# Side-chain preferences of a minibinder for a bacterial Roadblock/LAMTOR2 domain

The binding site on this bacterial Roadblock/LAMTOR2 domain-containing protein mixes nonpolar, acidic and basic side chains across helices and proline-rich loops. A three-helix minibinder must fit this chemically uneven surface while repaying the cost of stripping water from it. All structures and binding outcomes described here are computed from modeled complexes, not measured.

Target sequence: MMHRDPVPFLGPQEQQRLEQLITWYMDEAGLRAALLVDRTGRLLGSVGETDFDGTAFATLVAADFAAGDQLAVLLGEEDVSALCHHGEHRSMYLSDVGGRAILVALFDGRTTLGMVRLKARTVVPELAGLFAELARDGARTPGPLDPGWVSEAESEIDRLFAD

Starting binder: SNEEARRAMRILNLMAYVMQDAPDFLYYFGIISELQQILIEEVEKGTFDLKEFKRRHADKLQALRKRSFEILAEIAAQ

A model of the two together, with the target as the first chain:
Amino acid sequence: MMHRDPVPFLGPQEQQRLEQLITWYMDEAGLRAALLVDRTGRLLGSVGETDFDGTAFATLVAADFAAGDQLAVLLGEEDVSALCHHGEHRSMYLSDVGGRAILVALFDGRTTLGMVRLKARTVVPELAGLFAELARDGARTPGPLDPGWVSEAESEIDRLFAD
Amino acid sequence: SNEEARRAMRILNLMAYVMQDAPDFLYYFGIISELQQILIEEVEKGTFDLKEFKRRHADKLQALRKRSFEILAEIAAQ
């Protein structure tokens, strides 16, 4: 079963904690950049060097991971915990974060997939814990449990259908 | 424009997110994935036009909207 709850609203302290965690990941794993993306394609945080539009990239990452989840279901698995894209010059490692977000590691030959995966095992539970604690606070979590979110979602979807 | 394409992609992702727990998710996700692939290809070729994209895929987009709004109504009723 896919873990697809929205990312809770992040106050200033939680945003700082998030940025500290993904900075740690980038530094410890030797990454070029680290990004955190929610399942709707919103960019939650970004550190390091990117030569592309992070917002556009986040949209594509969310779509990619959703497709991977469906492939896992077809294969009799519950969902995807990680995906790797190996490129000629750069590679990308995507990790599920508590069913709420996707941690993106961009790296090249200065590090290895093994190191990237090793450090993800440390940081992913910390990020998942942060989101789980915020979800328990409930009152500030934007998403399906918030009545205003349904109206906002309908409005945003209809922007595609407006002339 | 690239901004219009990015918003269209985000809205397609939002619909997938809305439908993610529905029993018929795979059917609609196939439609979403097809449209996202077409959109990406047109942006890469420099041929993407939002009005024309909406016209060519109107039936699919309307089916996605209908199903998304049914699910959102169910969520709101909880």

## Helix 3 and the target's C-terminal helix

Trial 1 changes binder leucine 61 to tyrosine and phenylalanine 69 to methionine, and our model suggests that the pair hinders recognition of the target. Originally, Leu61 rests on target Phe161, and Phe69 on target Glu154, Ile157 and Asp158. The variant cannot be placed reliably, so its contacts and each mutation's role are uncertain. The starting binder remains the working design.

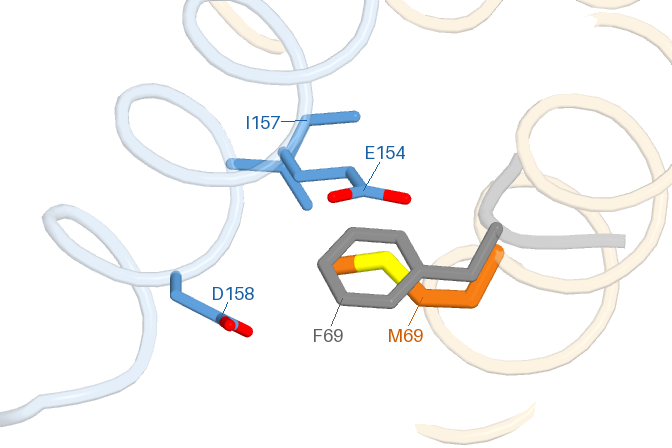
Phenylalanine 69 to methionine near target Glu154, Ile157 and Asp158, with the old side chain gray, the new one orange and target residues blue. Here and below, any dashes link polar atoms that lie close in one sampled model; some don't hold up in repeat predictions, and the text doesn't count them.

## Helix 2 and the target's alanine-rich helix

Trial 2 changes phenylalanine 29 to leucine and glycine 30 to leucine, which the model says strengthens the interface. Phe29 lay against target Ala67, whereas Leu29 meets target Thr59, Ala62 and Ala63. Leu30 grazes Ala63, where glycine made no lasting contact, and binder Leu26 gains target Ala63 and Ala67. Aliphatic side chains plausibly suit this shallow nonpolar surface, though neither mutation is tested alone. Both are kept.

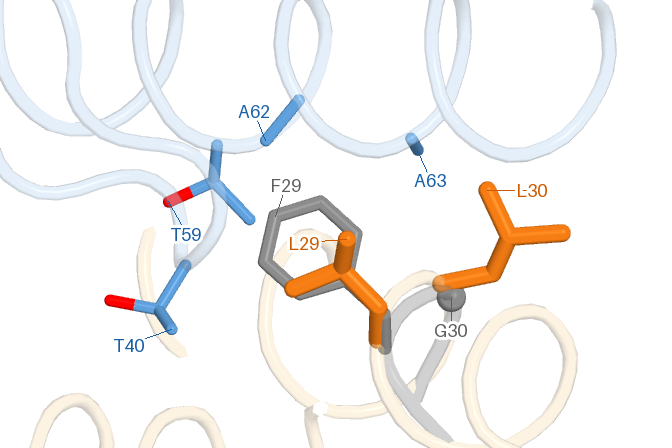
Phenylalanine 29 and glycine 30 to leucine near target Thr59, Ala62 and Ala63, with the old binder superimposed on the new pose.

In trial 3, changing glutamine 36 to lysine yields a much stronger predicted binder. Lys36 preserves glutamine's hydrogen bond to target Thr59 and adds one to the backbone of target Gly41, probably because its longer side chain reaches the loop carbonyl. Binder Leu14 also picks up target Pro6 and Val7. Lys36 joins the working design.

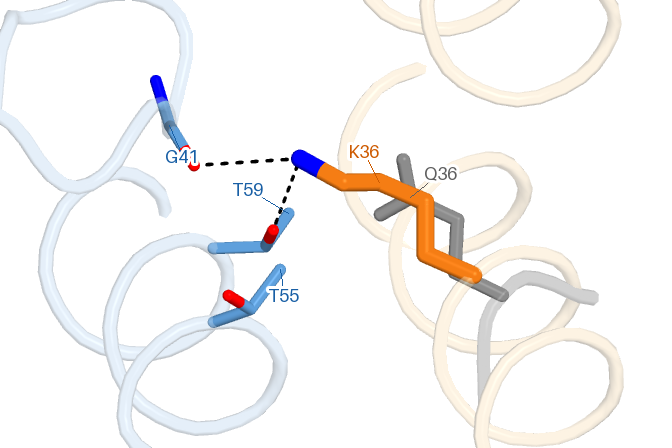
Glutamine 36 to lysine beside target Gly41, Thr55 and Thr59.

## Helices 1 and 2 near the target's loops

Trial 4 changes alanine 16 to asparagine, which our model suggests greatly hinders recognition. Ala16 sits against target Thr40, where a larger, polar amide may not fit. That explanation is tentative because no reliable pose emerges. Alanine stays.

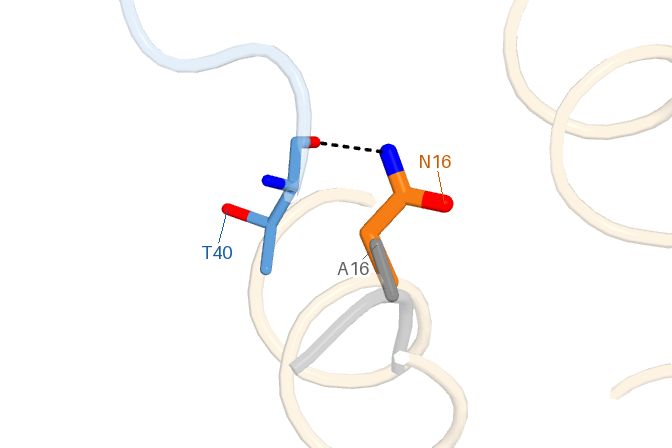
Alanine 16 to asparagine beside target Thr40.

Trial 5 changes asparagine 13 to serine and isoleucine 40 to valine, and the modeled interface weakens. Ser13 loses asparagine's contact with target Arg42, while Val40 retains target Asp53 but not Thr55 or Ala56. Both shorter side chains appear to fall short of their partners, and neither is kept.

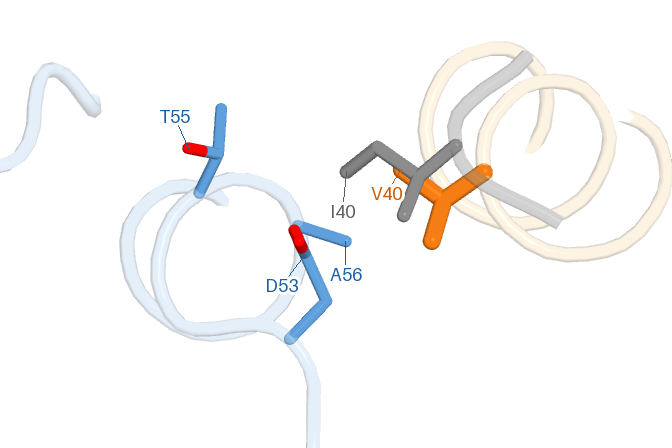
Isoleucine 40 to valine near target Asp53, Thr55 and Ala56.

## Along the target's C-terminal helix

With lysine 54 changed to asparagine in trial 6, the design is predicted to bind much more weakly. Lys54 hydrogen-bonds to the backbone of target Leu160 and Ala162, whereas Asn54 reaches only Leu160. Farther away, binder Leu14 loses target Pro6 and Val7, so the cost may not be purely local. The mutation is set aside.

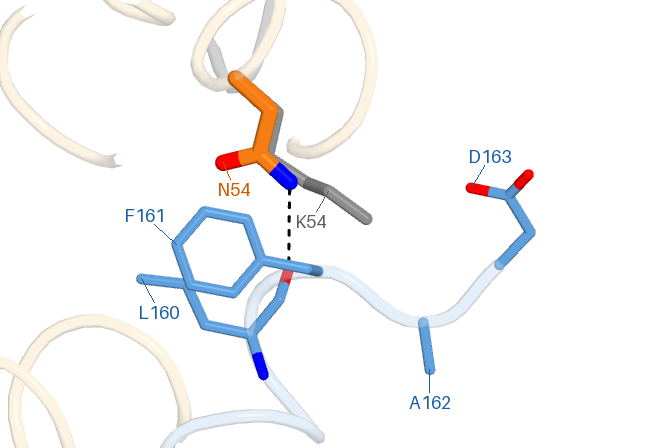
Lysine 54 to asparagine near target Leu160, Phe161 and Ala162.

Trial 7 changes isoleucine 11 to phenylalanine and tyrosine 17 to arginine, and our model suggests that recognition suffers severely. Phe11 keeps target Ile157 and Leu160 but trades Glu156 and Arg159 for Phe161. Arg17 retains tyrosine's hydrogen bond to the backbone of target Pro142, yet loses Val7, Pro8 and Trp149. Lost ring packing may contribute, but the effects cannot be separated, and both mutations are dropped.

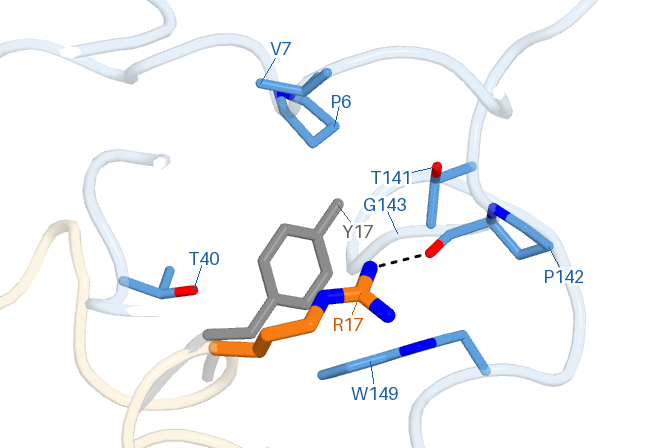
Tyrosine 17 to arginine near target Val7, Thr40, Pro142 and Trp149.

Trial 8 changes phenylalanine 69 to asparagine, which the model says sharply weakens the interface. Asn69 loses target Ile157 and only brushes Glu154 and Asp158. The ring presumably covers nonpolar surface that a small amide cannot, and Phe69 stays.

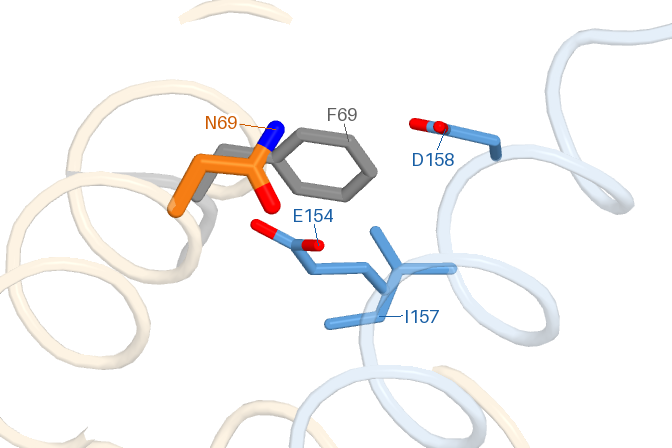
Phenylalanine 69 to asparagine beside target Glu154, Ile157 and Asp158.

Trial 9 changes arginine 7 to leucine and lysine 54 to asparagine, giving a stronger predicted binder. Leu7 still packs against target Arg159, without placing one positive charge beside another. Asn54 again bonds only to the backbone of target Leu160. Because Asn54 alone is unfavorable in trial 6, the gain points to Leu7, probably through relieved repulsion. Both enter the working design.

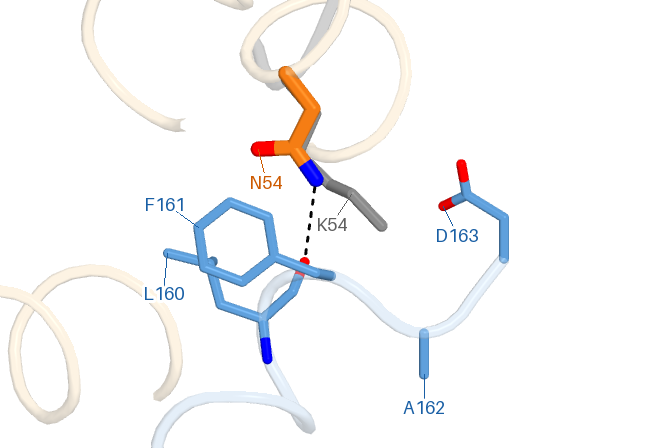
Lysine 54 to asparagine near target Leu160, Phe161 and Ala162.

Trial 10 changes arginine 10 to tyrosine and isoleucine 40 to phenylalanine, a pair that our model suggests strongly hinders recognition. Arg10 forms salt bridges with target Asp5 and Glu156, while neutral Tyr10 offers only a hydrogen bond to Glu156. Phe40, like valine earlier, loses target Thr55 and Ala56. Either loss could matter, and neither mutation is retained.

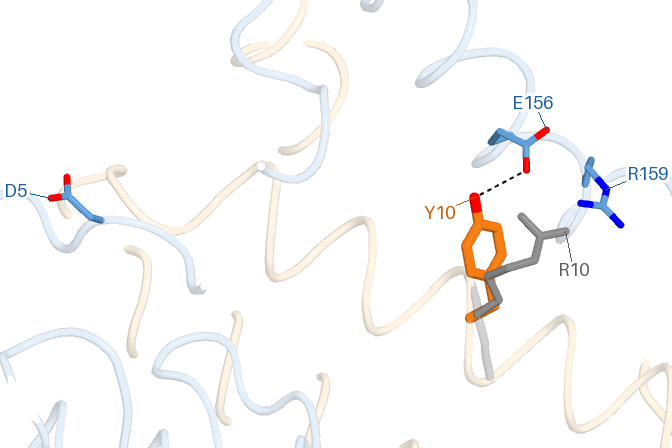
Arginine 10 to tyrosine near target Asp5, Glu156 and Arg159.

## The target's loops and Trp149

Trial 11 changes tyrosine 17 to methionine and glutamine 62 to valine, and the modeled interface becomes much weaker. Met17 keeps target Thr40 and Trp149 but loses Val7, Pro8 and the hydrogen bond to Pro142. Val62 only skims target Phe161, against which glutamine packed. Both changes reduce contact and are discarded.

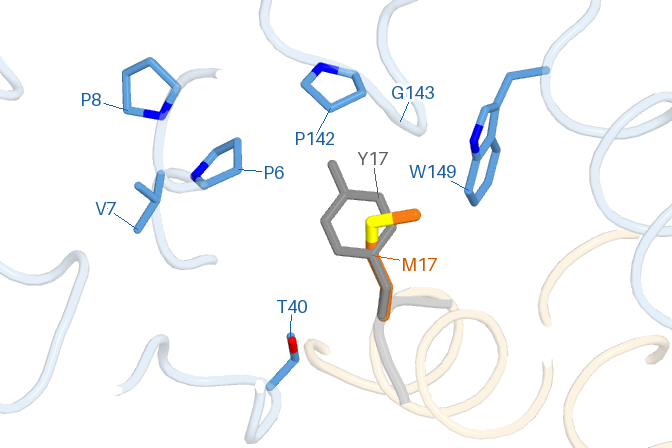
Tyrosine 17 to methionine near target Val7, Pro8, Thr40, Pro142 and Trp149.

In trial 12, changing tyrosine 17 to leucine and asparagine 54 to isoleucine leaves a far weaker predicted binder. Leu17 touches target Thr40, Pro142 and Trp149, and Ile54 touches target Leu160. Neither side chain can donate a hydrogen bond, so both bonds to the target backbone disappear, a plausible cost. The working design is unchanged.

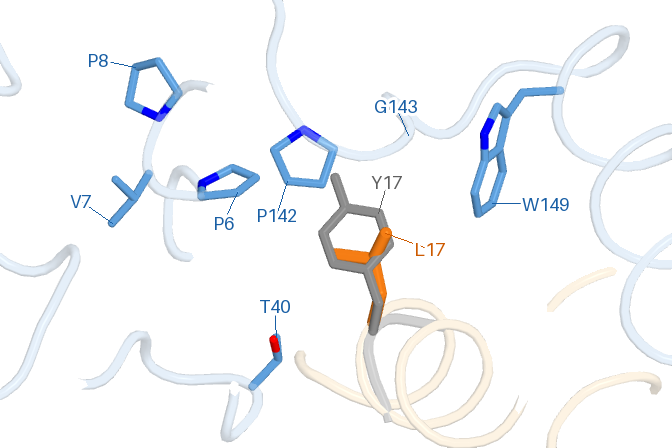
Tyrosine 17 to leucine near target Val7, Pro8, Thr40, Pro142 and Trp149.

Trial 13 changes only tyrosine 17 to phenylalanine, and our model suggests that this greatly impairs recognition. The ring keeps target Trp149 but exchanges Val7, Pro8 and Thr40 for Pro6 and the Pro142–Pro144 loop, losing its hydrogen bond. Binder Arg10 also loses its salt bridge to target Asp5. Since only a hydroxyl is removed, that group likely holds the ring in position. Tyrosine stays.

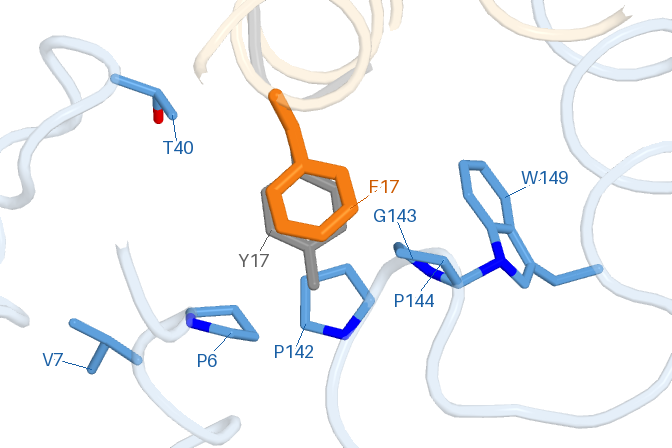
Tyrosine 17 to phenylalanine near target Pro6, Pro142, Gly143, Pro144 and Trp149.

Trial 14 changes lysine 36 to histidine, which the model says greatly weakens the interface. His36 forms neither of lysine's hydrogen bonds, to target Gly41 and Thr59, and makes only glancing contact with Thr55 and Thr59. Like glutamine, it seems too short to reach the loop, and lysine is retained.

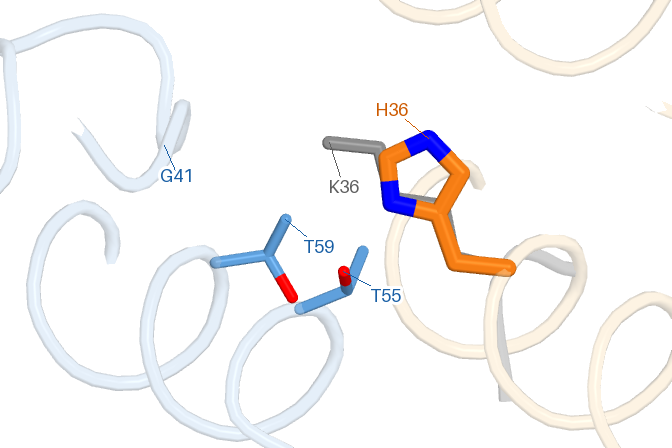
Lysine 36 to histidine beside target Gly41, Thr55 and Thr59.

With isoleucine 11 changed to valine and tyrosine 17 to glutamate in trial 15, predicted binding is much weaker. Val11 keeps target Ile157 and Leu160 but loses Glu156. Glu17 gains a salt bridge with target Arg42 while surrendering all of tyrosine's contacts. The ion pair apparently cannot offset the combined losses, and neither mutation is kept.

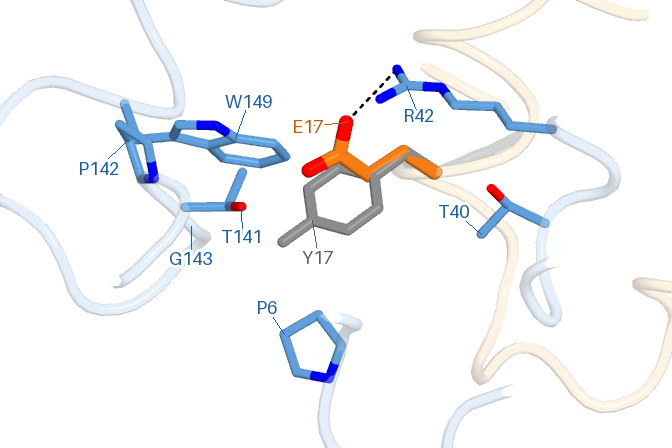
Tyrosine 17 to glutamate near target Thr40, Arg42, Pro142 and Trp149.

## The charged edge of the target's C-terminal helix

Trial 16 changes leucine 7 to glutamate, which our model suggests severely hinders recognition. Glu7 replaces leucine's packing on target Arg159 with a salt bridge, but lies near the equally negative target Glu156. Either charge at position 7 thus meets a like-charged neighbor, which may explain the preference for neutral leucine. Leu7 stays.

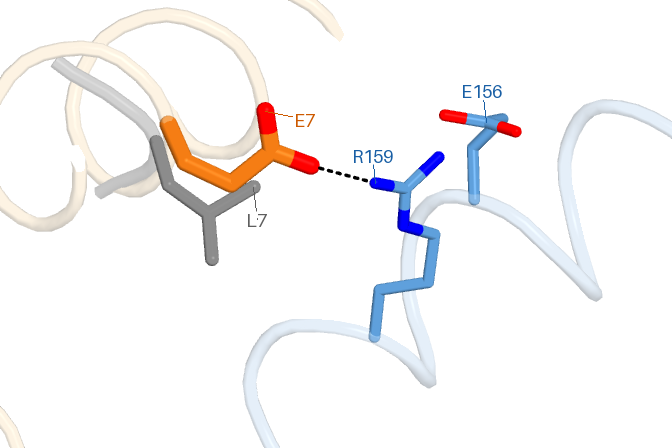
Leucine 7 to glutamate near target Glu156 and Arg159.

## The complete interface

The best design comes from trial 9 and carries Leu7, Leu29, Leu30, Lys36 and Asn54. Its interface is modeled with confidence, and it is predicted to bind far better than the starting binder.

Final binder: SNEEARLAMRILNLMAYVMQDAPDFLYYLLIISELKQILIEEVEKGTFDLKEFNRRHADKLQALRKRSFEILAEIAAQ

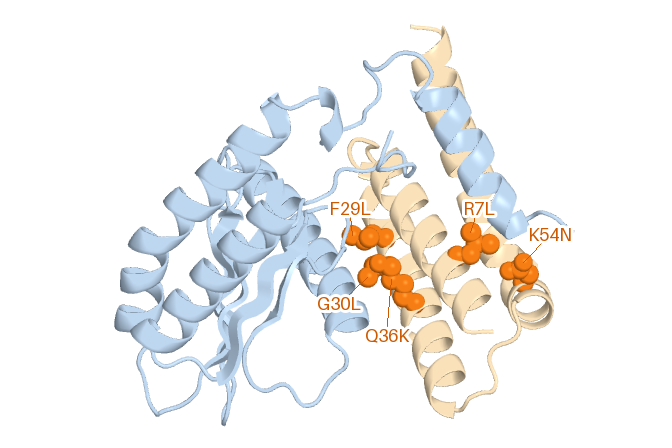
The final complex, with the target pale blue, the binder pale orange and side chains that differ from the start as orange spheres.

On the binder, the predictions favor tyrosine at position 17, combining ring packing with a bond to the target's Pro142 backbone, and lysine at 36, bridging target Gly41 and Thr59. They also favor phenylalanine at 69 over target Ile157, small alanine at 16 and uncharged leucine at 7. Paired mutations lend weaker support to leucines at 29 and 30, isoleucines at 11 and 40, and arginine at 10 between target Asp5 and Glu156. Asn54 is carried along without evidence of benefit, since lysine fares better in the direct comparison. The predictions disfavor small polar replacements for nonpolar contacts, side chains that give up hydrogen bonds to the target backbone, and new salt bridges that sacrifice packing or bring like charges together.